# Binding a YCII-related domain along its strands

A phenylalanine on one strand of the target, a YCII-related domain-containing protein from Streptomyces, offers both its ring and its backbone to a 67-residue minibinder.

Target: MEFFCYHRDRAGSLPLREELGEAHWAYMDQYEAELIARGPTFAEDGETPSGSVHVVDLPDPAAARAFAFDEPNYQAGVYRDVLLRRWRNLLGRTMWDFPGGRTSGYLVLGLGAGPATDLEPPAARDELIAYGPLLSDDGEAWLGTAALVRSPDAEAARGF

Starting binder: MDEYELRVNLDLDEKIIKIDGLVFPIKRSEVDDDGIIIIYALGDGAIIYYDPKENTVTIIVPFRPNQ

Predicted complex (target, then binder):
Amino acid sequence: MEFFCYHRDRAGSLPLREELGEAHWAYMDQYEAELIARGPTFAEDGETPSGSVHVVDLPDPAAARAFAFDEPNYQAGVYRDVLLRRWRNLLGRTMWDFPGGRTSGYLVLGLGAGPATDLEPPAARDELIAYGPLLSDDGEAWLGTAALVRSPDAEAARGF
Amino acid sequence: MDEYELRVNLDLDEKIIKIDGLVFPIKRSEVDDDGIIIIYALGDGAIIYYDPKENTVTIIVPFRPNQ
């Protein structure tokens, strides 16, 4: 079962986030085999961390909540918000099999769009690090789309 | 039949948009020619495209994959 997790940093939390860096990496090492994608999000300067994305394969929604909430940054109060949703990997690969570089990219969340009965990966698959629907915990309701994309800017990324 | 309805609360006086439990302080906003409200979040690099007619939101945040 796959899950999309987006932790959003609290204002002023960067020193604490940096202090906990090794604890965070050690925590994520326990999930190395389950991770599909990972990386920080950034403020508008493109350099200051503003959040963390983890896409993960876990047994059930309870395991996903444990993953997201037992995490050292979350426990220490680095994060202000968490989006955690069941998700499906339409690309069928991890980000380590992604053929593109690791420069300029975006998290793209599409929420509230009507259900997509034939959700297909876009034609620009070589720009997609991760792509798939956001689902209810039972997998029966379509809640939106989450993607990680290589793109030169936010406007181009919106087109996915 | 509506099985899912996105909850959006846009409060321009308090400069906050809430989207399904996520809270984004607003740095600035504008409206494009199609009536889409474009919101630049304070402090986290998020750009939010809110269509009130369709009740849809696209949230875009700078991201880099981590080894």
């Amino acid at each position: 079962m796959e899950f999309f997790c987006y932790h959003r940093d609290r204002a002023g939390s960067l020193p604490l986030r940096e202090e906990l860096g090794e604890a965070h990496w050690a925590y994520m090492d326990q999930y190395e085999a389950e991770l599909i994608a990972r990386g920080p999000t950034f403020a508008e300067d493109g350099e200051t961390p503003s959040g963390s994305v983890h896409v993960v394969d876990l047994p059930d929604p309870a395991a996903a909540r444990a993953f997201a909430f037992d995490e050292p940054n979350y426990q220490a109060g680095v994060y202000r918000d968490v989006l955690l949703r069941r998700w499906r990997n339409l690309l069928g690969r991890t980000m380590w099999d992604f053929p593109g570089g690791r420069t300029s990219g975006y998290l793209v969340l599409g929420l509230g769009a009507g259900p997509a009965t034939d959700l297909e990966p876009p034609a620009a698959r070589d720009e997609l690090i991760a792509y798939g629907p956001l689902l209810s915990d039972d997998g029966e309701a379509w809640l939106g789309t989450a993607a990680l994309v290589r793109s030169p800017d936010a406007e181009a990324a919106r087109g996915f | 039949m509506d099985e899912y309805e996105l909850r959006v609360n846009l409060d321009l006086d308090e400069k906050i948009i809430k989207i399904d439990g996520l809270v984004f302080p607003i740095k600035r906003s504008e409206v494009d020619d199609d009536g889409i409200i474009i919101i630049y979040a304070l402090g986290d690099g998020a750009i939010i495209y809110y269509d009130p007619k369709e009740n849809t939101v696209t949230i875009i945040v700078p991201f880099r994959p981590n080894q």

Every structure here, and every gain, loss or tie, is a computational estimate rather than a measurement. Each variant changes the template, the best binder so far, which is replaced only when a variant outperforms it.

## The pairing strand and neighbouring surfaces

Q: Is predicted binding worse or better with I60T and R64E?

A: Neither; it is about unchanged. On the binder strand that pairs with the target, the smaller Thr60 keeps target Val108 and Arg158 but loses Tyr106, Ala154 and Ala157. Glu64, in the following loop, drops a hydrogen bond to target Gly46 but retains its backbone bond to Pro40 and packing against Phe42.

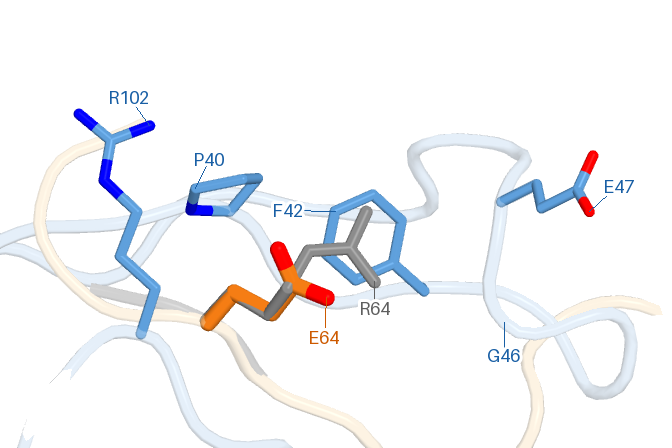
R64E near target Pro40, Phe42 and Gly46, with the old side chain gray, the new one orange and target residues blue. Only one of the repeated predictions is pictured each time, with dashes for its possible hydrogen bonds; a bond that most other predictions lack is treated as absent in the text.

Q: Do G21V and L22M leave modelled binding better or worse than the template's?

A: Better, and both are carried forward. Gly21 only grazes target Asp81, whereas Val21 rests against Leu83. Met22, on an adjoining binder strand, keeps leucine's contacts with target Asp81 and Leu83 and adds Tyr6, Arg8 and Leu109. Fuller nonpolar packing probably helps, though either change could be responsible.

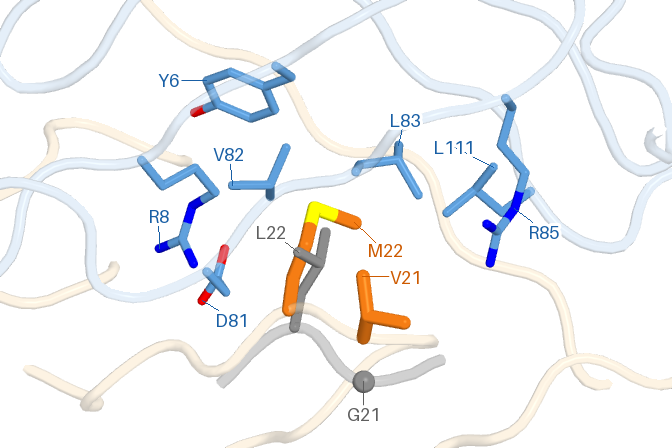
L22M and G21V with target Tyr6, Arg8, Asp81 and Leu83.

Q: Can I19K with D44E be regarded as beneficial for engaging the target?

A: No, the pair is predicted to be severely detrimental. Binder position 19 loses its faint touch on target Leu111. In a binder loop, Glu44 keeps the salt bridge to target Arg8 and adds Arg80, but loses a backbone bond to Ser50. Packing elsewhere against target Leu83, Gly112 and Leu143 also disappears, suggesting a wider disturbance.

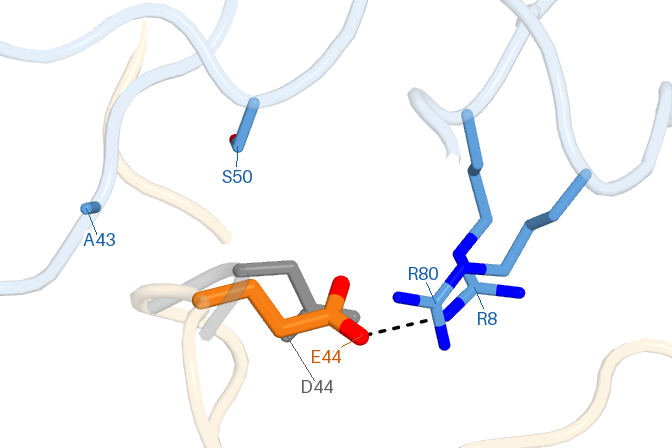
D44E among target Arg8, Ser50 and Arg80.

Q: Is computed binding impaired by Y49S and I59V?

A: No, it is preserved. Ser49 replaces tyrosine's packing against Arg158, on a target helix, with a hydrogen bond. Val59, branched and nonpolar like isoleucine, maintains both backbone pairing and packing with target Leu109.

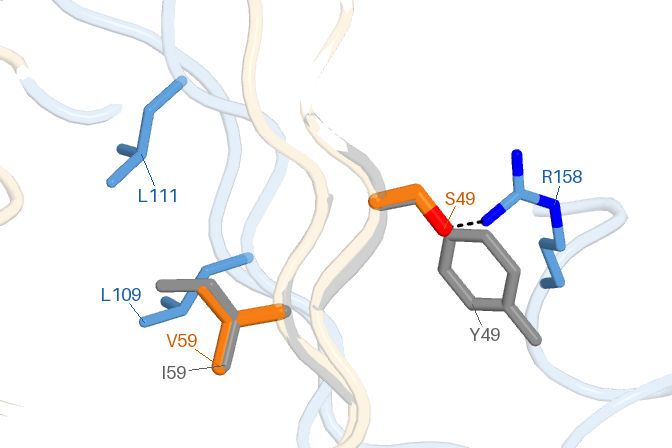
I59V and Y49S with target Leu109 and Arg158.

## Around target Phe42

Q: What would you expect P62I and R64L to do to binding strength?

A: Probably nothing, according to the prediction. Like proline, Ile62 bonds to the backbone of target Phe42 and lies against Phe42 and Tyr106. Leu64 loses the bond to target Gly46 but keeps Pro40 and Phe42, so the arginine's charge seems dispensable.

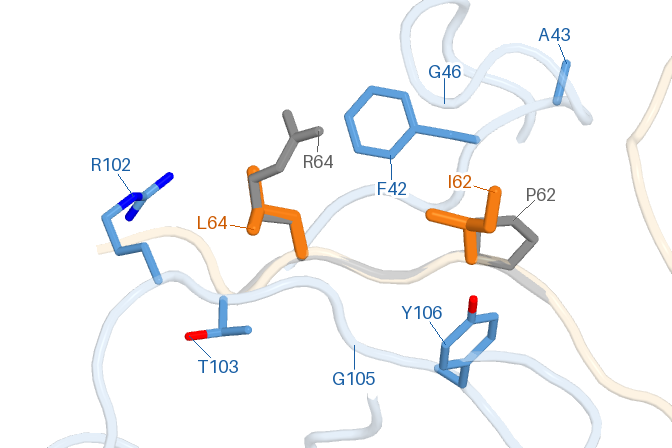
P62I and R64L near target Phe42, Gly46 and Tyr106.

Q: Is modelled binding worse or better with I59E and F63I?

A: Far worse, with no reliable pose from which to read new contacts. In the template, Ile59 lies against target Leu109, while Phe63 nestles among Arg38, Gly39, Val53, Tyr106, Leu107 and Leu148. A charge beside the leucine or an underfilled pocket could each be damaging.

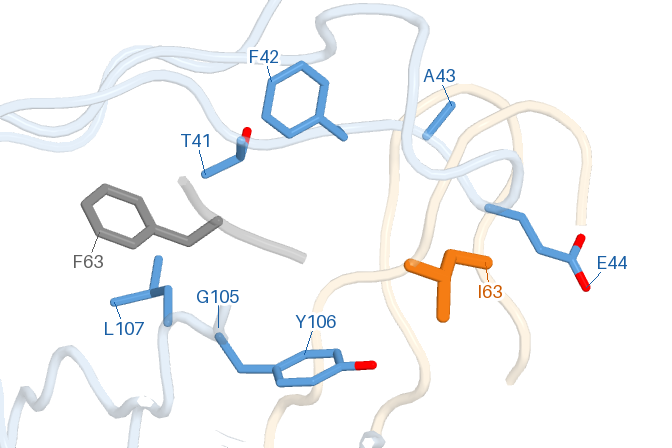
F63I laid onto the earlier design's pose, near target Thr41, Tyr106 and Leu107.

Q: Do D44E and R64A leave predicted binding better or worse than the template's?

A: Neither; it looks about equal. Glu44 again bridges target Arg8 and Arg80, and even the small Ala64 holds Pro40 and Phe42, though not Gly46. Since D44E is tolerated here, I19K becomes the likelier cause of the earlier large loss.

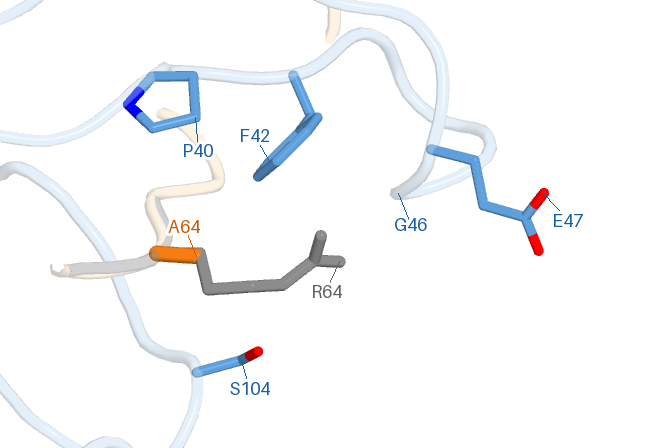
R64A beside target Pro40, Phe42 and Gly46.

Q: Can P62E with N66S be considered beneficial?

A: No, the pair is computed to be inconsequential. Glu62 preserves proline's contacts with target Phe42 and Tyr106, suggesting that this position accepts varied chemistry. In the binder's tail, Ser66 loses target Trp25 but keeps its packing and backbone bond with Arg38.

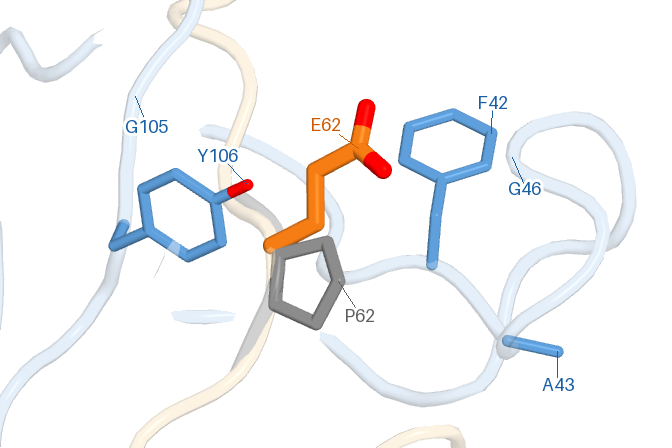
P62E beside target Phe42 and Tyr106.

## The Arg8 patch and the binder's ends

Q: Is predicted binding impaired by M22D and V23A?

A: Yes, severely. Asp22 makes no lasting contact where methionine spans target Tyr6, Arg8, Asp81, Leu83 and Leu109. Ala23 keeps a backbone bond to target Arg80 but loses those to Arg8 and Asp81. A short carboxylate plausibly fits poorly between leucines and an aspartate, although V23A may contribute.

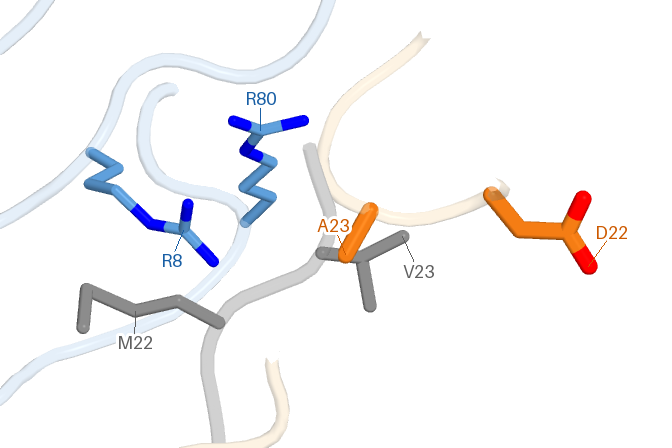
M22D and V23A near target Arg8 and Arg80, with the old binder laid onto the new pose.

Q: What would you expect Y4L and N66H to do to binding strength?

A: Probably strengthen it, by the prediction, and both join the template. In the binder's opening loop, Leu4 meets target Ala141, whereas tyrosine meets Leu143. His66 retains asparagine's contacts with target Arg38 but loses Trp25. These contacts do not readily explain the gain.

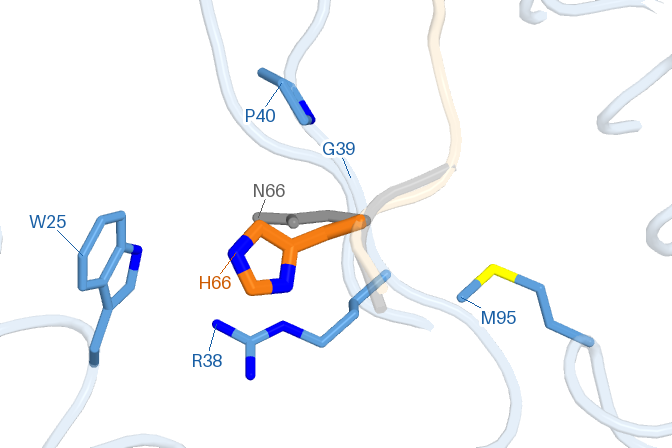
N66H near target Trp25 and Arg38.

Q: Is computed binding worse or better with D2Y and E54R?

A: Better, so the template takes both. Asp2 has no persistent contact, but Tyr2 lies against Glu140 and Ala141 in a target loop and forms backbone bonds with Glu140 and Trp142. Binder Met1 also settles against target Leu119, Leu135 and Ala141. Removing a negative charge near Glu140 may help anchor this end. Neither Glu54 nor Arg54 steadily touches the target, but an indirect effect remains possible.

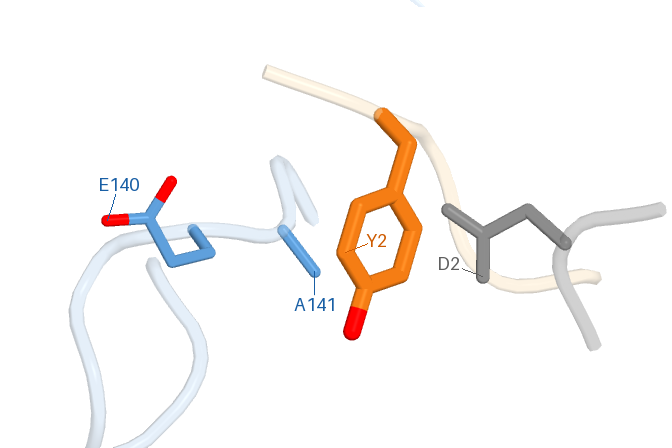
D2Y by target Glu140 and Ala141, with the old binder laid onto the new pose.

## Along the target's strands

Q: Do D20E and V57A leave modelled binding better or worse than the template's?

A: Neither; it looks about equal. The longer Glu20 still forms a salt bridge with target Arg85. Ala57 keeps valine's backbone pairing with target Leu111, which needs no particular side chain.

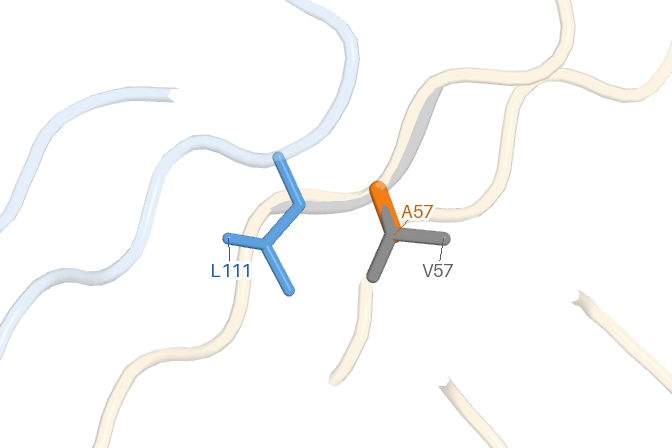
V57A beside target Leu111.

Q: Can M22S with F63Q be regarded as beneficial?

A: No, the predicted effect is strongly detrimental. Ser22 gives up all of methionine's contacts. Gln63 stays in the pocket, bonding to target Gly39 and touching Thr41, but loses Arg38 and Val53. Binder Met1 also loses packing. Polar groups seem poor substitutes for nonpolar bulk, though the two changes cannot be separated.

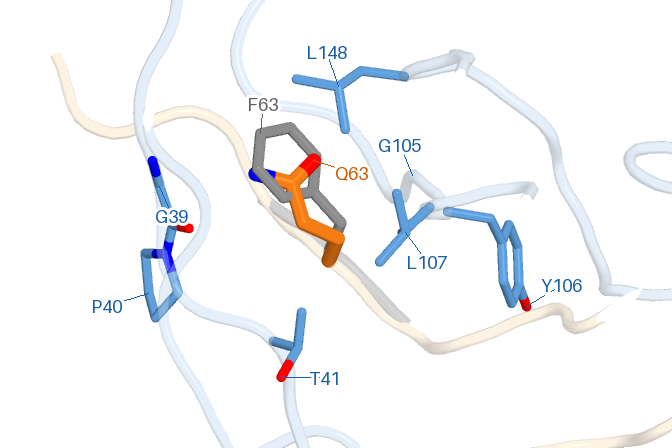
F63Q among target Gly39, Thr41, Tyr106, Leu107 and Leu148.

Q: Is computed binding impaired by M22F and F63A?

A: Yes, it is impaired. Phe22 keeps methionine's target partners except Asp81. Ala63 retains its backbone bond to target Gly105 but rests only against Thr41 and Tyr106, losing Val53, Leu107 and Leu148, among others. The vacated pocket is the likelier cause, although M22F is never tested alone.

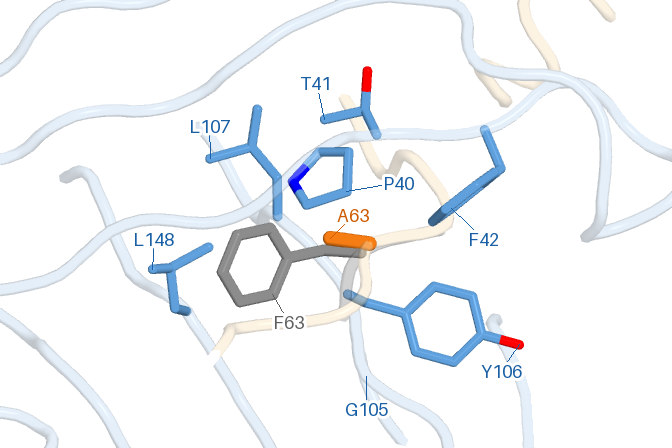
F63A near target Thr41, Tyr106, Leu107 and Leu148.

Q: What would you expect P25L and G43S to do to binding strength?

A: Probably nothing, as modelled. Leu25 leans on target Arg80 just as proline does. Ser43, like the glycine in that binder loop, only brushes target Ala43 and Ser50.

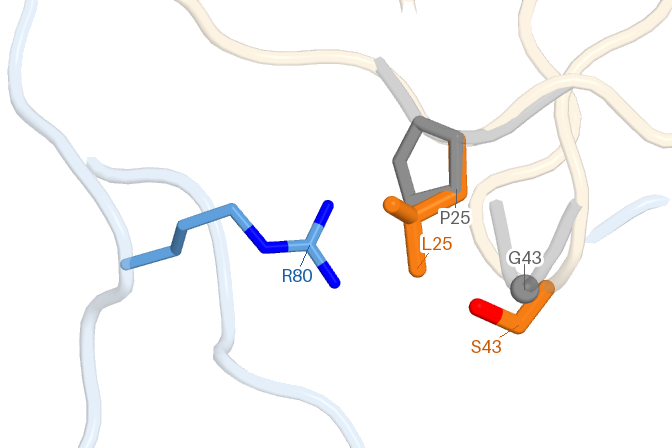
G43S and P25L with target Arg80.

Q: Is predicted binding worse or better with Y49F and R64P?

A: Worse. Phe49 preserves tyrosine's packing against target Arg158. Pro64 still touches target Phe42 but loses the bonds to Pro40 and Gly46. Glutamate, leucine and alanine all keep the Pro40 bond and are tolerated, so proline's lack of a backbone NH is the probable explanation.

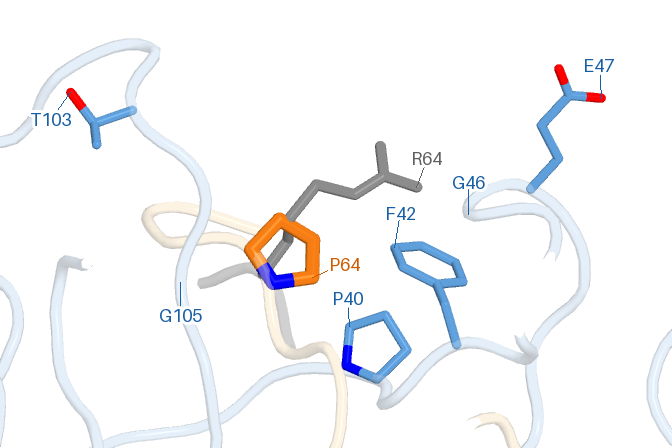
R64P beside target Pro40, Phe42 and Gly46.

## The whole interface

The best design carries D2Y, Y4L, G21V, L22M, E54R and N66H. It is predicted to bind far better than the starting binder, with a confidently modelled interface.

Final binder: MYELELRVNLDLDEKIIKIDVMVFPIKRSEVDDDGIIIIYALGDGAIIYYDPKRNTVTIIVPFRPHQ

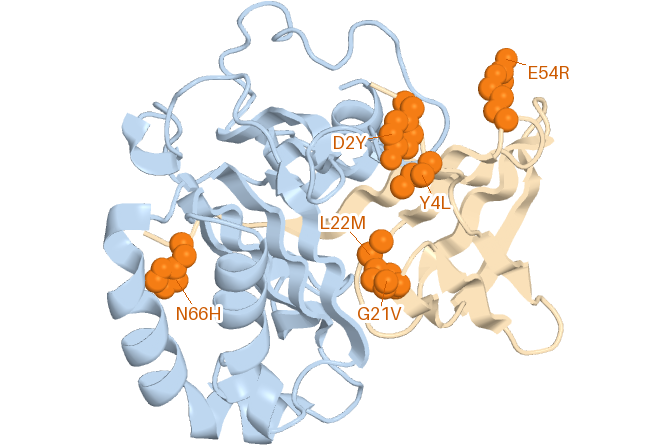
The final complex, with the target pale blue, the binder pale orange and side chains that differ from the start as orange spheres.

The predictions favor a binder whose backbone, from position 57 to 66, pairs with target Leu111, Leu109, Leu107, Gly105, Phe42, Pro40 and Arg38. Along it, they favor a branched nonpolar residue at 59 and phenylalanine at 63, filling the pocket by target Val53, Leu107 and Leu148. Methionine at 22, beside Val21, suits the patch around target Leu83 and Leu109. Tyr2, with Met1 and Leu4, suits the target loop from Glu140 to Leu143. Acidic residues at binder positions 20 and 44 complement target Arg85 and Arg8, while positions 25, 49, 57, 60 and 62 allow some latitude.

Because the changes come in pairs, the cautions are inferences: avoid short polar residues at 22, smaller or polar replacements for Phe63, charges at 19 or 59, and proline at 64.